The binder covers a patch of loops and strands on the eukaryotic small ribosomal subunit protein uS8A, where exposed aromatic and aliphatic side chains lie among backbone groups and charged residues. Every structure here is predicted, and every binding outcome is inferred from those models without measurement.

Target sequence: MTRSSVLADALNAINNAEKTGKRQVLIRPSSKVIIKFLQVMQKHGYIGEFEYIDDHRSGKIVVQLNGRLNKCGVISPRFNVKIGDIEKWTANLLPARQFGYVILTTSAGIMDHEEARRKHVSGKILGFVY

Starting binder: GDDDDDSKARKAAYDFLIDLAEEIVARADEVEDANSLRNQAIAAFILAGAAIPKLIEKAREFIEEVEELENLEGIVAAIERFIEFLKEEQAQ

This is the structural model for those sequences.
Amino acid sequence: MTRSSVLADALNAINNAEKTGKRQVLIRPSSKVIIKFLQVMQKHGYIGEFEYIDDHRSGKIVVQLNGRLNKCGVISPRFNVKIGDIEKWTANLLPARQFGYVILTTSAGIMDHEEARRKHVSGKILGFVY
Amino acid sequence: GDDDDDSKARKAAYDFLIDLAEEIVARADEVEDANSLRNQAIAAFILAGAAIPKLIEKAREFIEEVEELENLEGIVAAIERFIEFLKEEQAQ
């Protein structure tokens, strides 16, 4: 399926912009999946603010870069993970000690592995950021 | 008791990580290119540090290693070494 390539292209553009020291990057087209992924990255400080621009087509997103992103990527093919029981074996994990995040697509939506753990949901690995 | 529950949780965490890494190796011929496999490996290494905090430094080492590898064979070998490391840690 070629639809996952839109997310991969967006994340590659972000990686390349960060690697070359740019302070922002334009993402086109936008999608709900891309926006959800960016929300996870922003939540954890890997990128700055981002803004959706309605161009009355597929949309665009301008992302502010802050130099804190090492890499983000898409997982293809996807793997099922039983994240729902992670709380039992990661309950004492402190956020300040967390190294990177895995983003999942679950029945409750797209979220990072910490949120999936708290909500006791499982799903497929969509991507990562570190 | 609580110690017994921690031991079961620890075993389950290692089992989960080993199963995931073994599945990635078993399906390595299904990936499009070395970058696809590298990304799968990185996800597994991130989850290792999340599941078992004492593994964070080792997981970072494996991430750095796969970022330098250019071909599927090398990345598979790195994942296989990670699996062996997990099995050794689990046995302790």

The binder has three helices. Helix 1 runs over target F79, V81 and W89, helix 2 crosses target V102 and F128, and helix 3 reaches target F99, Y130 and K71. Each mutant is built on and compared with the template, the best binder so far.

Q: What do L20I in helix 1 and A50T in helix 2 do?

A: They are predicted to be neutral, so the template stays. I20 keeps leucine's contact with target V81 and adds F79, while T50 still touches target H113 and now hydrogen-bonds to it. These extra contacts bring no evident advantage.

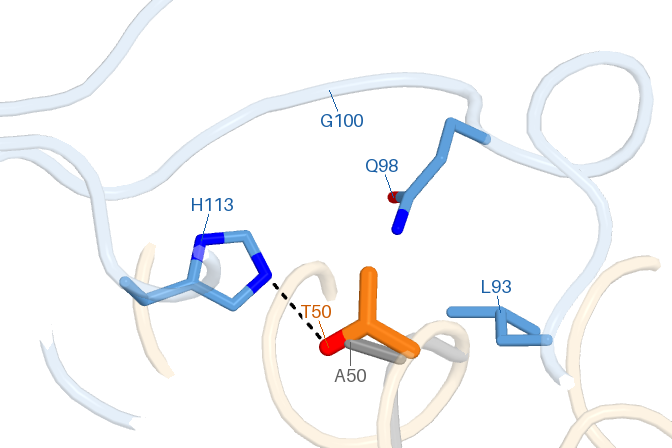
A50T is shown with the old side chain gray, the new one orange, and target residues, including H113, blue. Here and below, any dashes link polar atoms that lie close in one sampled model; some don't hold up in repeat predictions, and the text doesn't count them.

Q: What about A13K, F16W and R27L in helix 1, with I56A in helix 3?

A: Predicted binding is far weaker, with no reliable placement. Binder A13, F16 and R27 touched target W89, V81 and F79 respectively, and I56 grazed target F99. Lysine's charge may suit its nonpolar surroundings poorly, but no mutation is isolated.

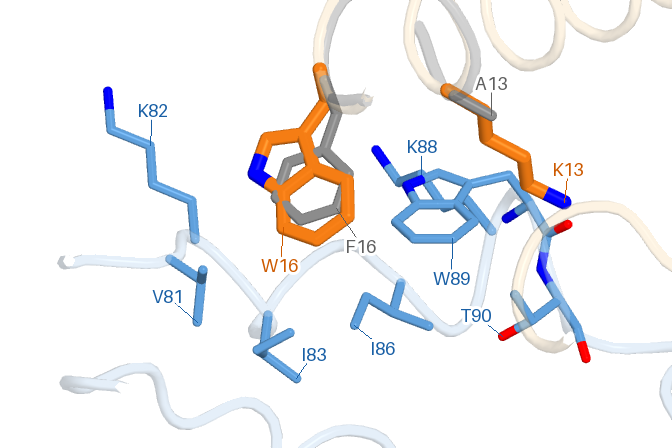
F16W and A13K are laid onto the template's pose near target V81 and W89.

Q: How do E30I in helix 1 and L47A in helix 2 fare?

A: Predicted affinity decreases sharply. L47 lay against target V102 and H113, whereas alanine meets W89 in a shifted pose, and binder Q40 loses its hydrogen bond. Position 30 had little contact to lose, so the missing leucine bulk is the likelier cause.

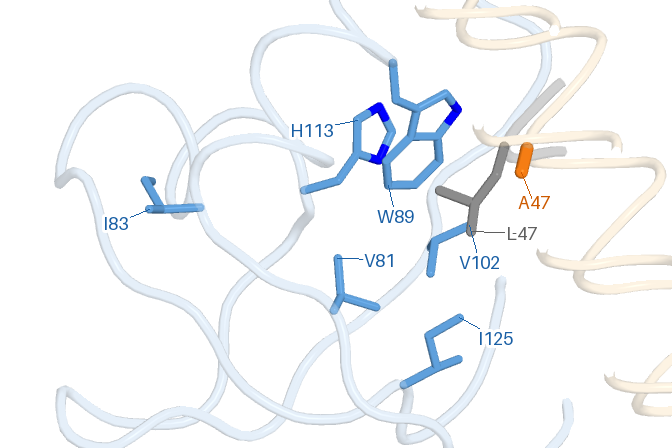
L47A appears with target W89, V102 and H113.

Q: What follows from A13V, E23S and R27K in helix 1, plus A51K in helix 2?

A: This mutant is predicted to bind much more weakly and cannot be placed with confidence. Both alanines touched target W89, where larger side chains may fit awkwardly together. Binder E23 and R27 had rested on target F79.

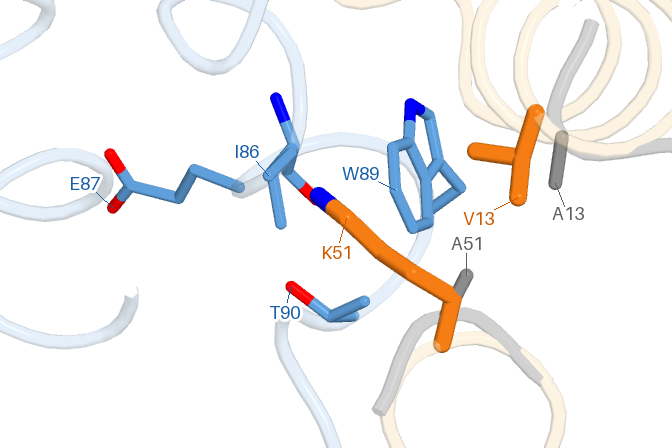
A51K and A13V are overlaid on the template's pose beside target I86 and W89.

Q: And I42A with L47K, both in helix 2?

A: Predicted affinity is far lower, and the pose is uncertain. Alanine shortens a side chain that covered target F128 and Y130, while lysine brings charge to the site by target V102. Both plausibly undermine hydrophobic packing.

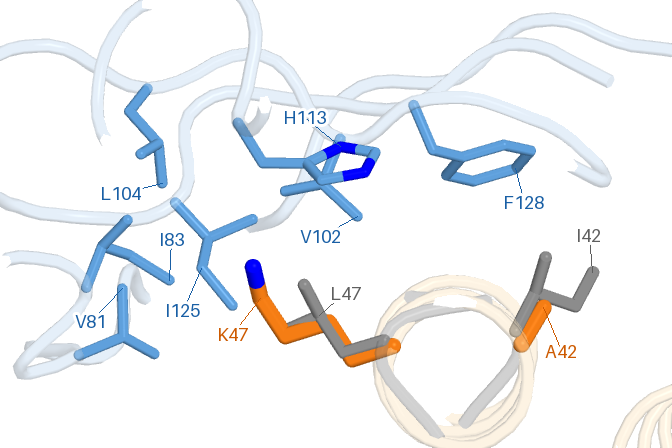
L47K and I42A are superimposed on the template's pose near target V102, H113 and F128.

Q: What happens with Q40N in helix 2 and I56L in helix 3?

A: Predicted binding is stronger, and this becomes the template. The shorter amide at 40 stays against target F79 but moves its hydrogen bond from the backbone of target P77 to that of S76. Position 56 remains marginal, so the new bond geometry may matter more, though neither mutation is tested alone.

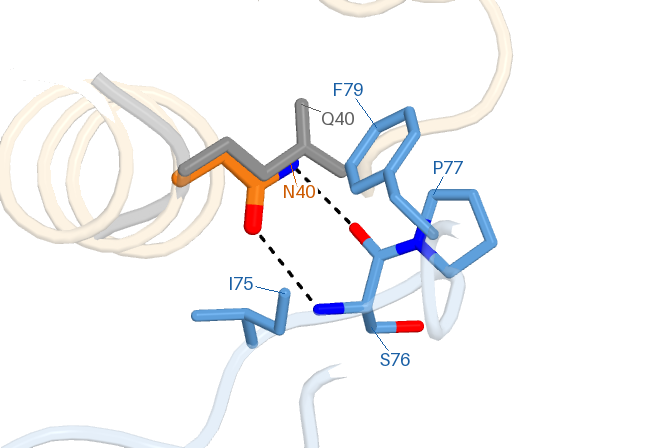
Q40N is drawn with target S76, P77 and F79.

Q: What do R38F and A50E in helix 2 do?

A: They are predicted to be strongly deleterious, leaving no dependable pose. Replacing R38 removes a positive charge near target K71, which might help. However, glutamate may be too large or too costly to bury where alanine met target H113.

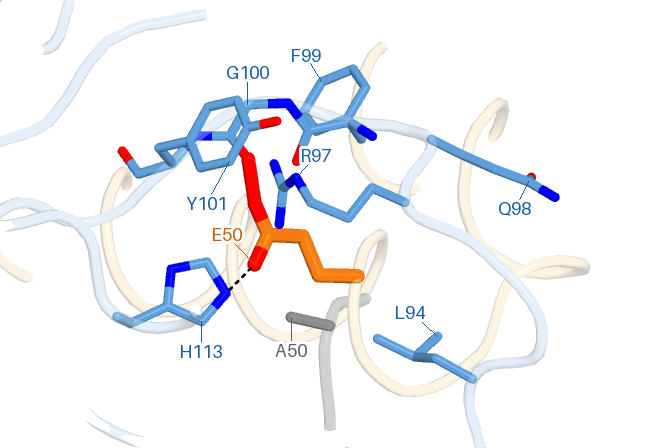
A50E appears among target Q98, G100 and H113.

Q: How about F16R in helix 1 with L47Q in helix 2?

A: Predicted affinity falls steeply, and the model cannot settle the binder. F16 touched target V81, I86 and W89, and L47 touched target V102 and H113. Polar replacements probably suit these largely nonpolar sites poorly.

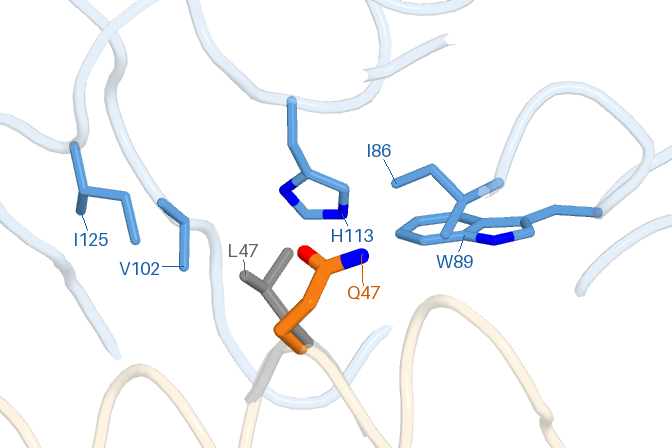
L47Q is laid onto the template's pose by target V102 and H113.

Q: What comes of E32L in a loop and E67K in helix 3?

A: Predicted binding is much weaker, without a trustworthy pose. E32 had no consistent partner, but E67 formed a salt bridge with target K71 and a hydrogen bond with target Y130. Reversing its charge probably turns attraction into repulsion.

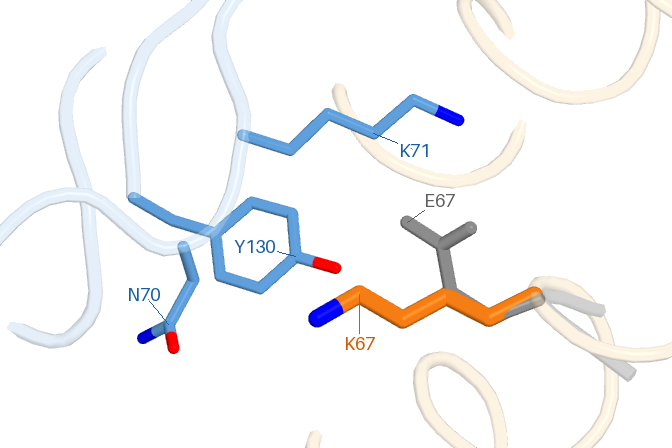
E67K is overlaid on the template's pose near target K71 and Y130.

Q: What about E23A and R27Y in helix 1, with N39H and A50P in helix 2?

A: Predicted affinity is much lower, and placement is unresolved. Binder E23 and R27 touched target F79 and P77, while N39 hydrogen-bonded to the backbone of target V74. Histidine may not reproduce that bond, and proline may distort the helix beside target H113.

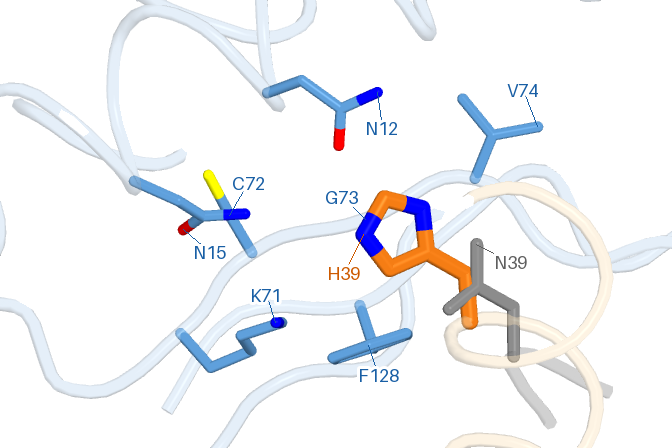
N39H is shown with target V74 and F128.

Q: How do D3G and E23Q in helix 1 fare?

A: Predicted affinity is essentially unchanged, and the template stays. Position 3 has no lasting contact either way. Glutamine at 23 rests on target F79 as glutamate did, suggesting that this contact needs no charge.

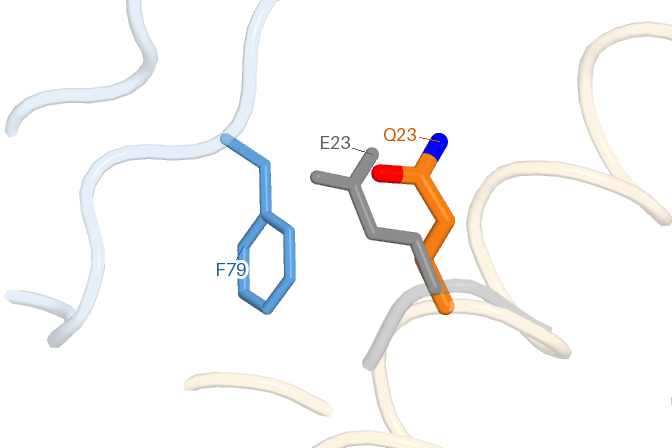
E23Q appears beside target F79.

Q: What happens with F16Q, E23Y, N40T and L56H, spread over all three helices?

A: The mutant is predicted to bind far more weakly. Q16 gives up phenylalanine's hydrophobic contacts, and T40 keeps target F79 but loses the bond to S76. Those losses seem to outweigh Y23 touching target F79 and H56 touching target F99.

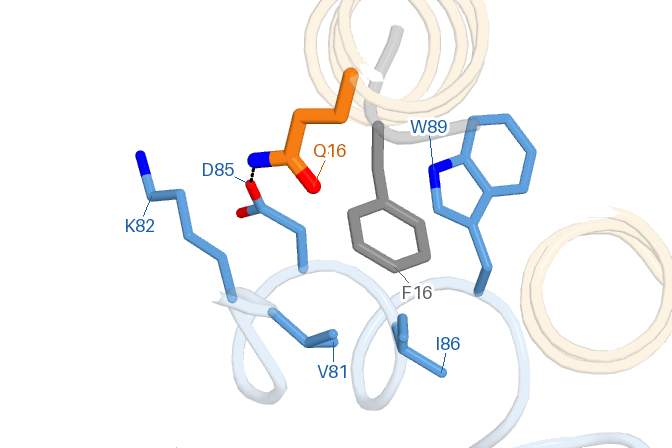
F16Q is drawn with target V81, I86 and W89.

Q: And L20Q in helix 1 with I46F in helix 2?

A: The pair is predicted to be highly deleterious, and no convincing pose emerges. Glutamine puts a polar group where leucine met target F79 and I125. Phenylalanine may overfill the site isoleucine occupied among target G100, Y101, V102, F128 and Y130.

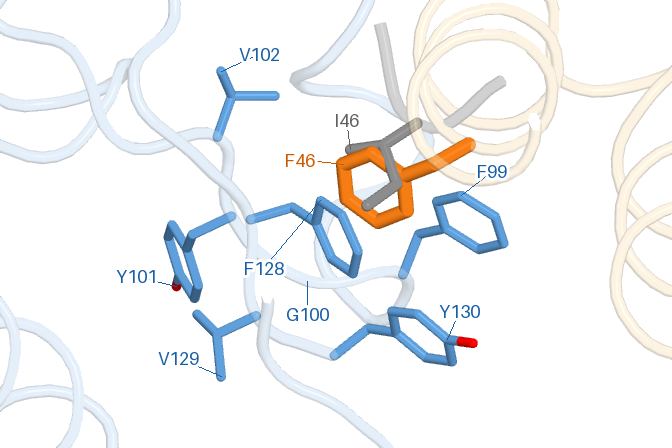
I46F appears among target G100, V102, F128 and Y130.

Q: What do A13Y and F16V in helix 1, I46V in helix 2 and R60K in helix 3 do?

A: Predicted affinity increases, and all four enter the template. A13 had no steady contact, whereas tyrosine reaches target I83, I86, W89 and R117, perhaps using room freed by the smaller V16, which keeps target I86. V46 retains target G100, Y101 and Y130. K60 stays on target F99 without arginine's proximity to the positive target R97. The individual contributions cannot be separated.

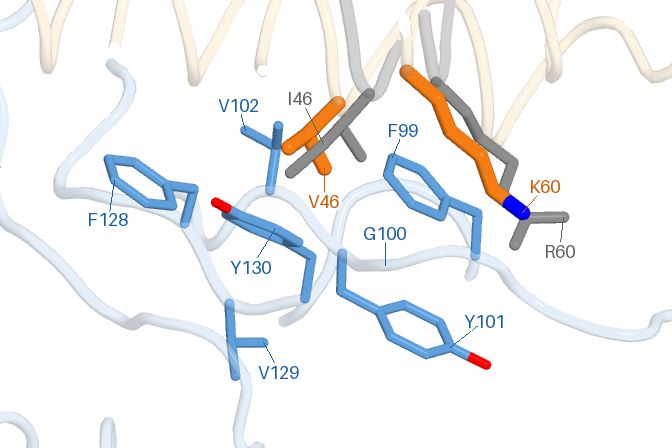
I46V and R60K are shown with target F99, G100, Y101 and Y130.

Q: What follows from N40L and L47M in helix 2?

A: Predicted binding is far weaker. L40 touches target I75 and F79, but its side chain cannot hydrogen-bond, and M47 keeps target V102 while losing H113. The pose shifts, suggesting that hydrophobicity alone is insufficient here.

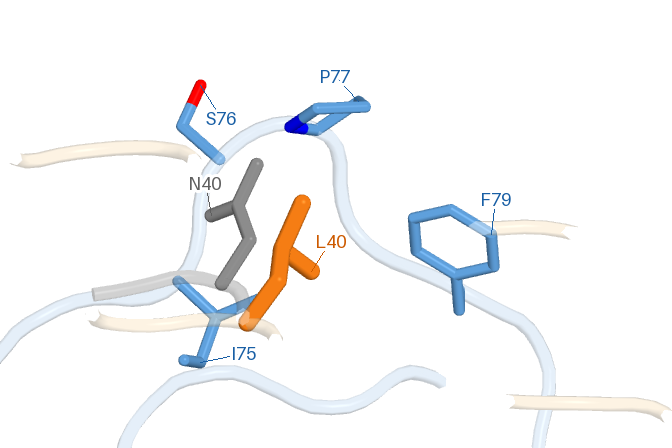
N40L is drawn with target I75, S76 and F79.

Q: What about N40Y and L47F at the same positions?

A: Predicted affinity decreases greatly. Y40 preserves the bond to the target S76 backbone and adds I75, while F47 keeps leucine's partners and adds target I83. Binder D6 and R27 lose contacts, but the contacts do not readily explain so large a drop.

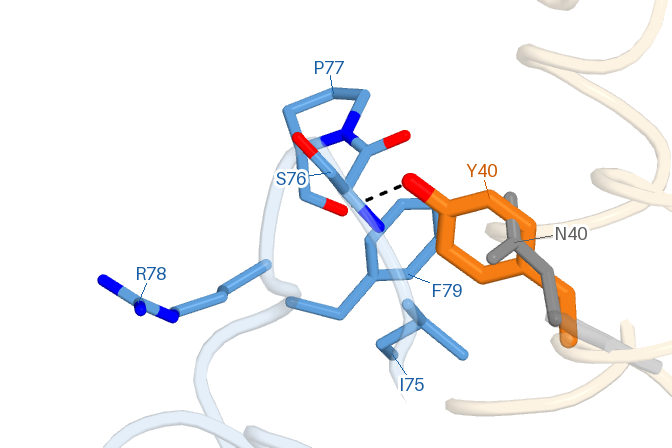
N40Y appears with target I75, S76 and F79.

Q: How do N39Y and L47T in helix 2 fare?

A: They are predicted to be severely deleterious. Y39 spreads over target K71, G73, I75 and F128 but loses the V74 backbone bond, and T47 leaves leucine's site, only brushing target N92. The binder sits differently, perhaps because both anchors are gone.

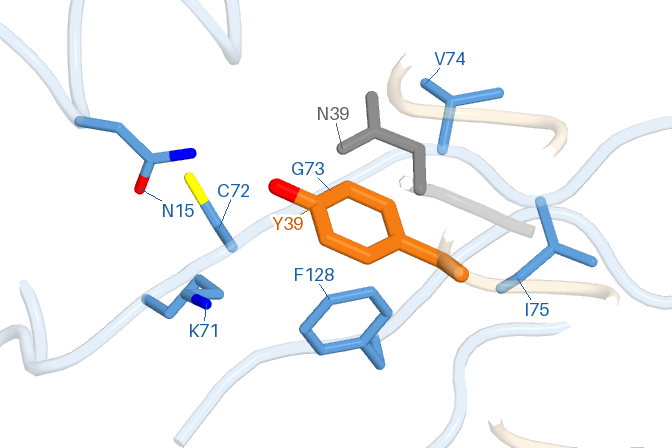
N39Y is shown near target K71, V74 and F128.

Q: What comes of Y13W in helix 1 and L56R in helix 3?

A: This mutant is predicted to bind more tightly and becomes the template. R56 keeps leucine's contact with target F99 and adds a hydrogen bond to the target R97 backbone, a dual role suited to arginine's long stem and polar tip. W13 keeps target I83 and I86 but loses W89 and R117. Either mutation could account for the gain.

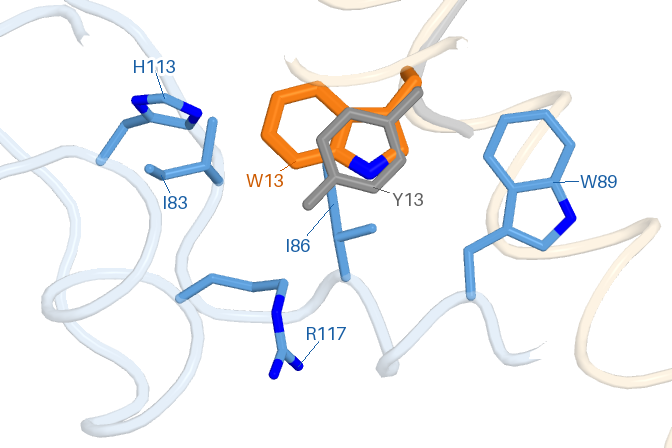
Y13W is drawn with target I83, I86, W89 and R117.

The best design overall carries A13W, F16V, Q40N, I46V, I56R and R60K, and its predicted binding is far stronger than the starting binder's, with a confidently modelled interface.

Final binder: GDDDDDSKARKAWYDVLIDLAEEIVARADEVEDANSLRNNAIAAFVLAGAAIPKLREKAKEFIEEVEELENLEGIVAAIERFIEFLKEEQAQ

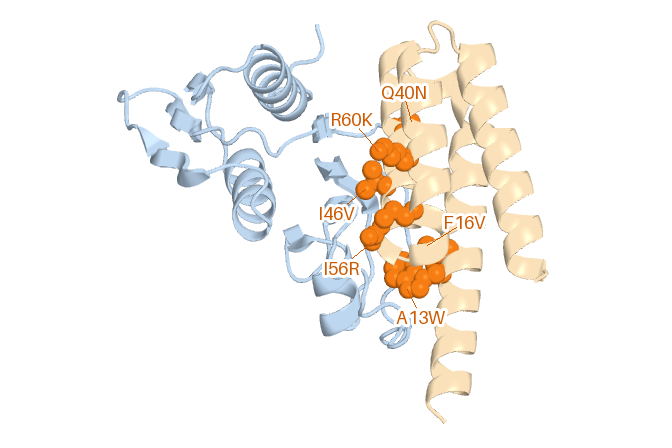
The final complex shows the target in pale blue and the binder in pale orange, with side chains that differ from the start as orange spheres.

The predictions favor a closely fitted hydrophobic center on helix 2: I42 against target F128 and Y130, a modest aliphatic residue at 46, and L47 against target V102 and H113. Every mutant replacing L47 has much lower predicted affinity, although each also carries another mutation. Beside this center, they favor asparagines at 39 and 40 that hydrogen-bond to the target backbone.

On the flanks, the models favor an aromatic at binder position 13 paired with valine at 16 over target I83 and I86, an aliphatic at 20, arginine at 56 along target F99, and glutamate at 67 facing target K71. They argue against polar residues at 16 or 20, a large ring at 46, glutamate or proline at 50, and charge reversal at 67, all inferred from mutations made in combination.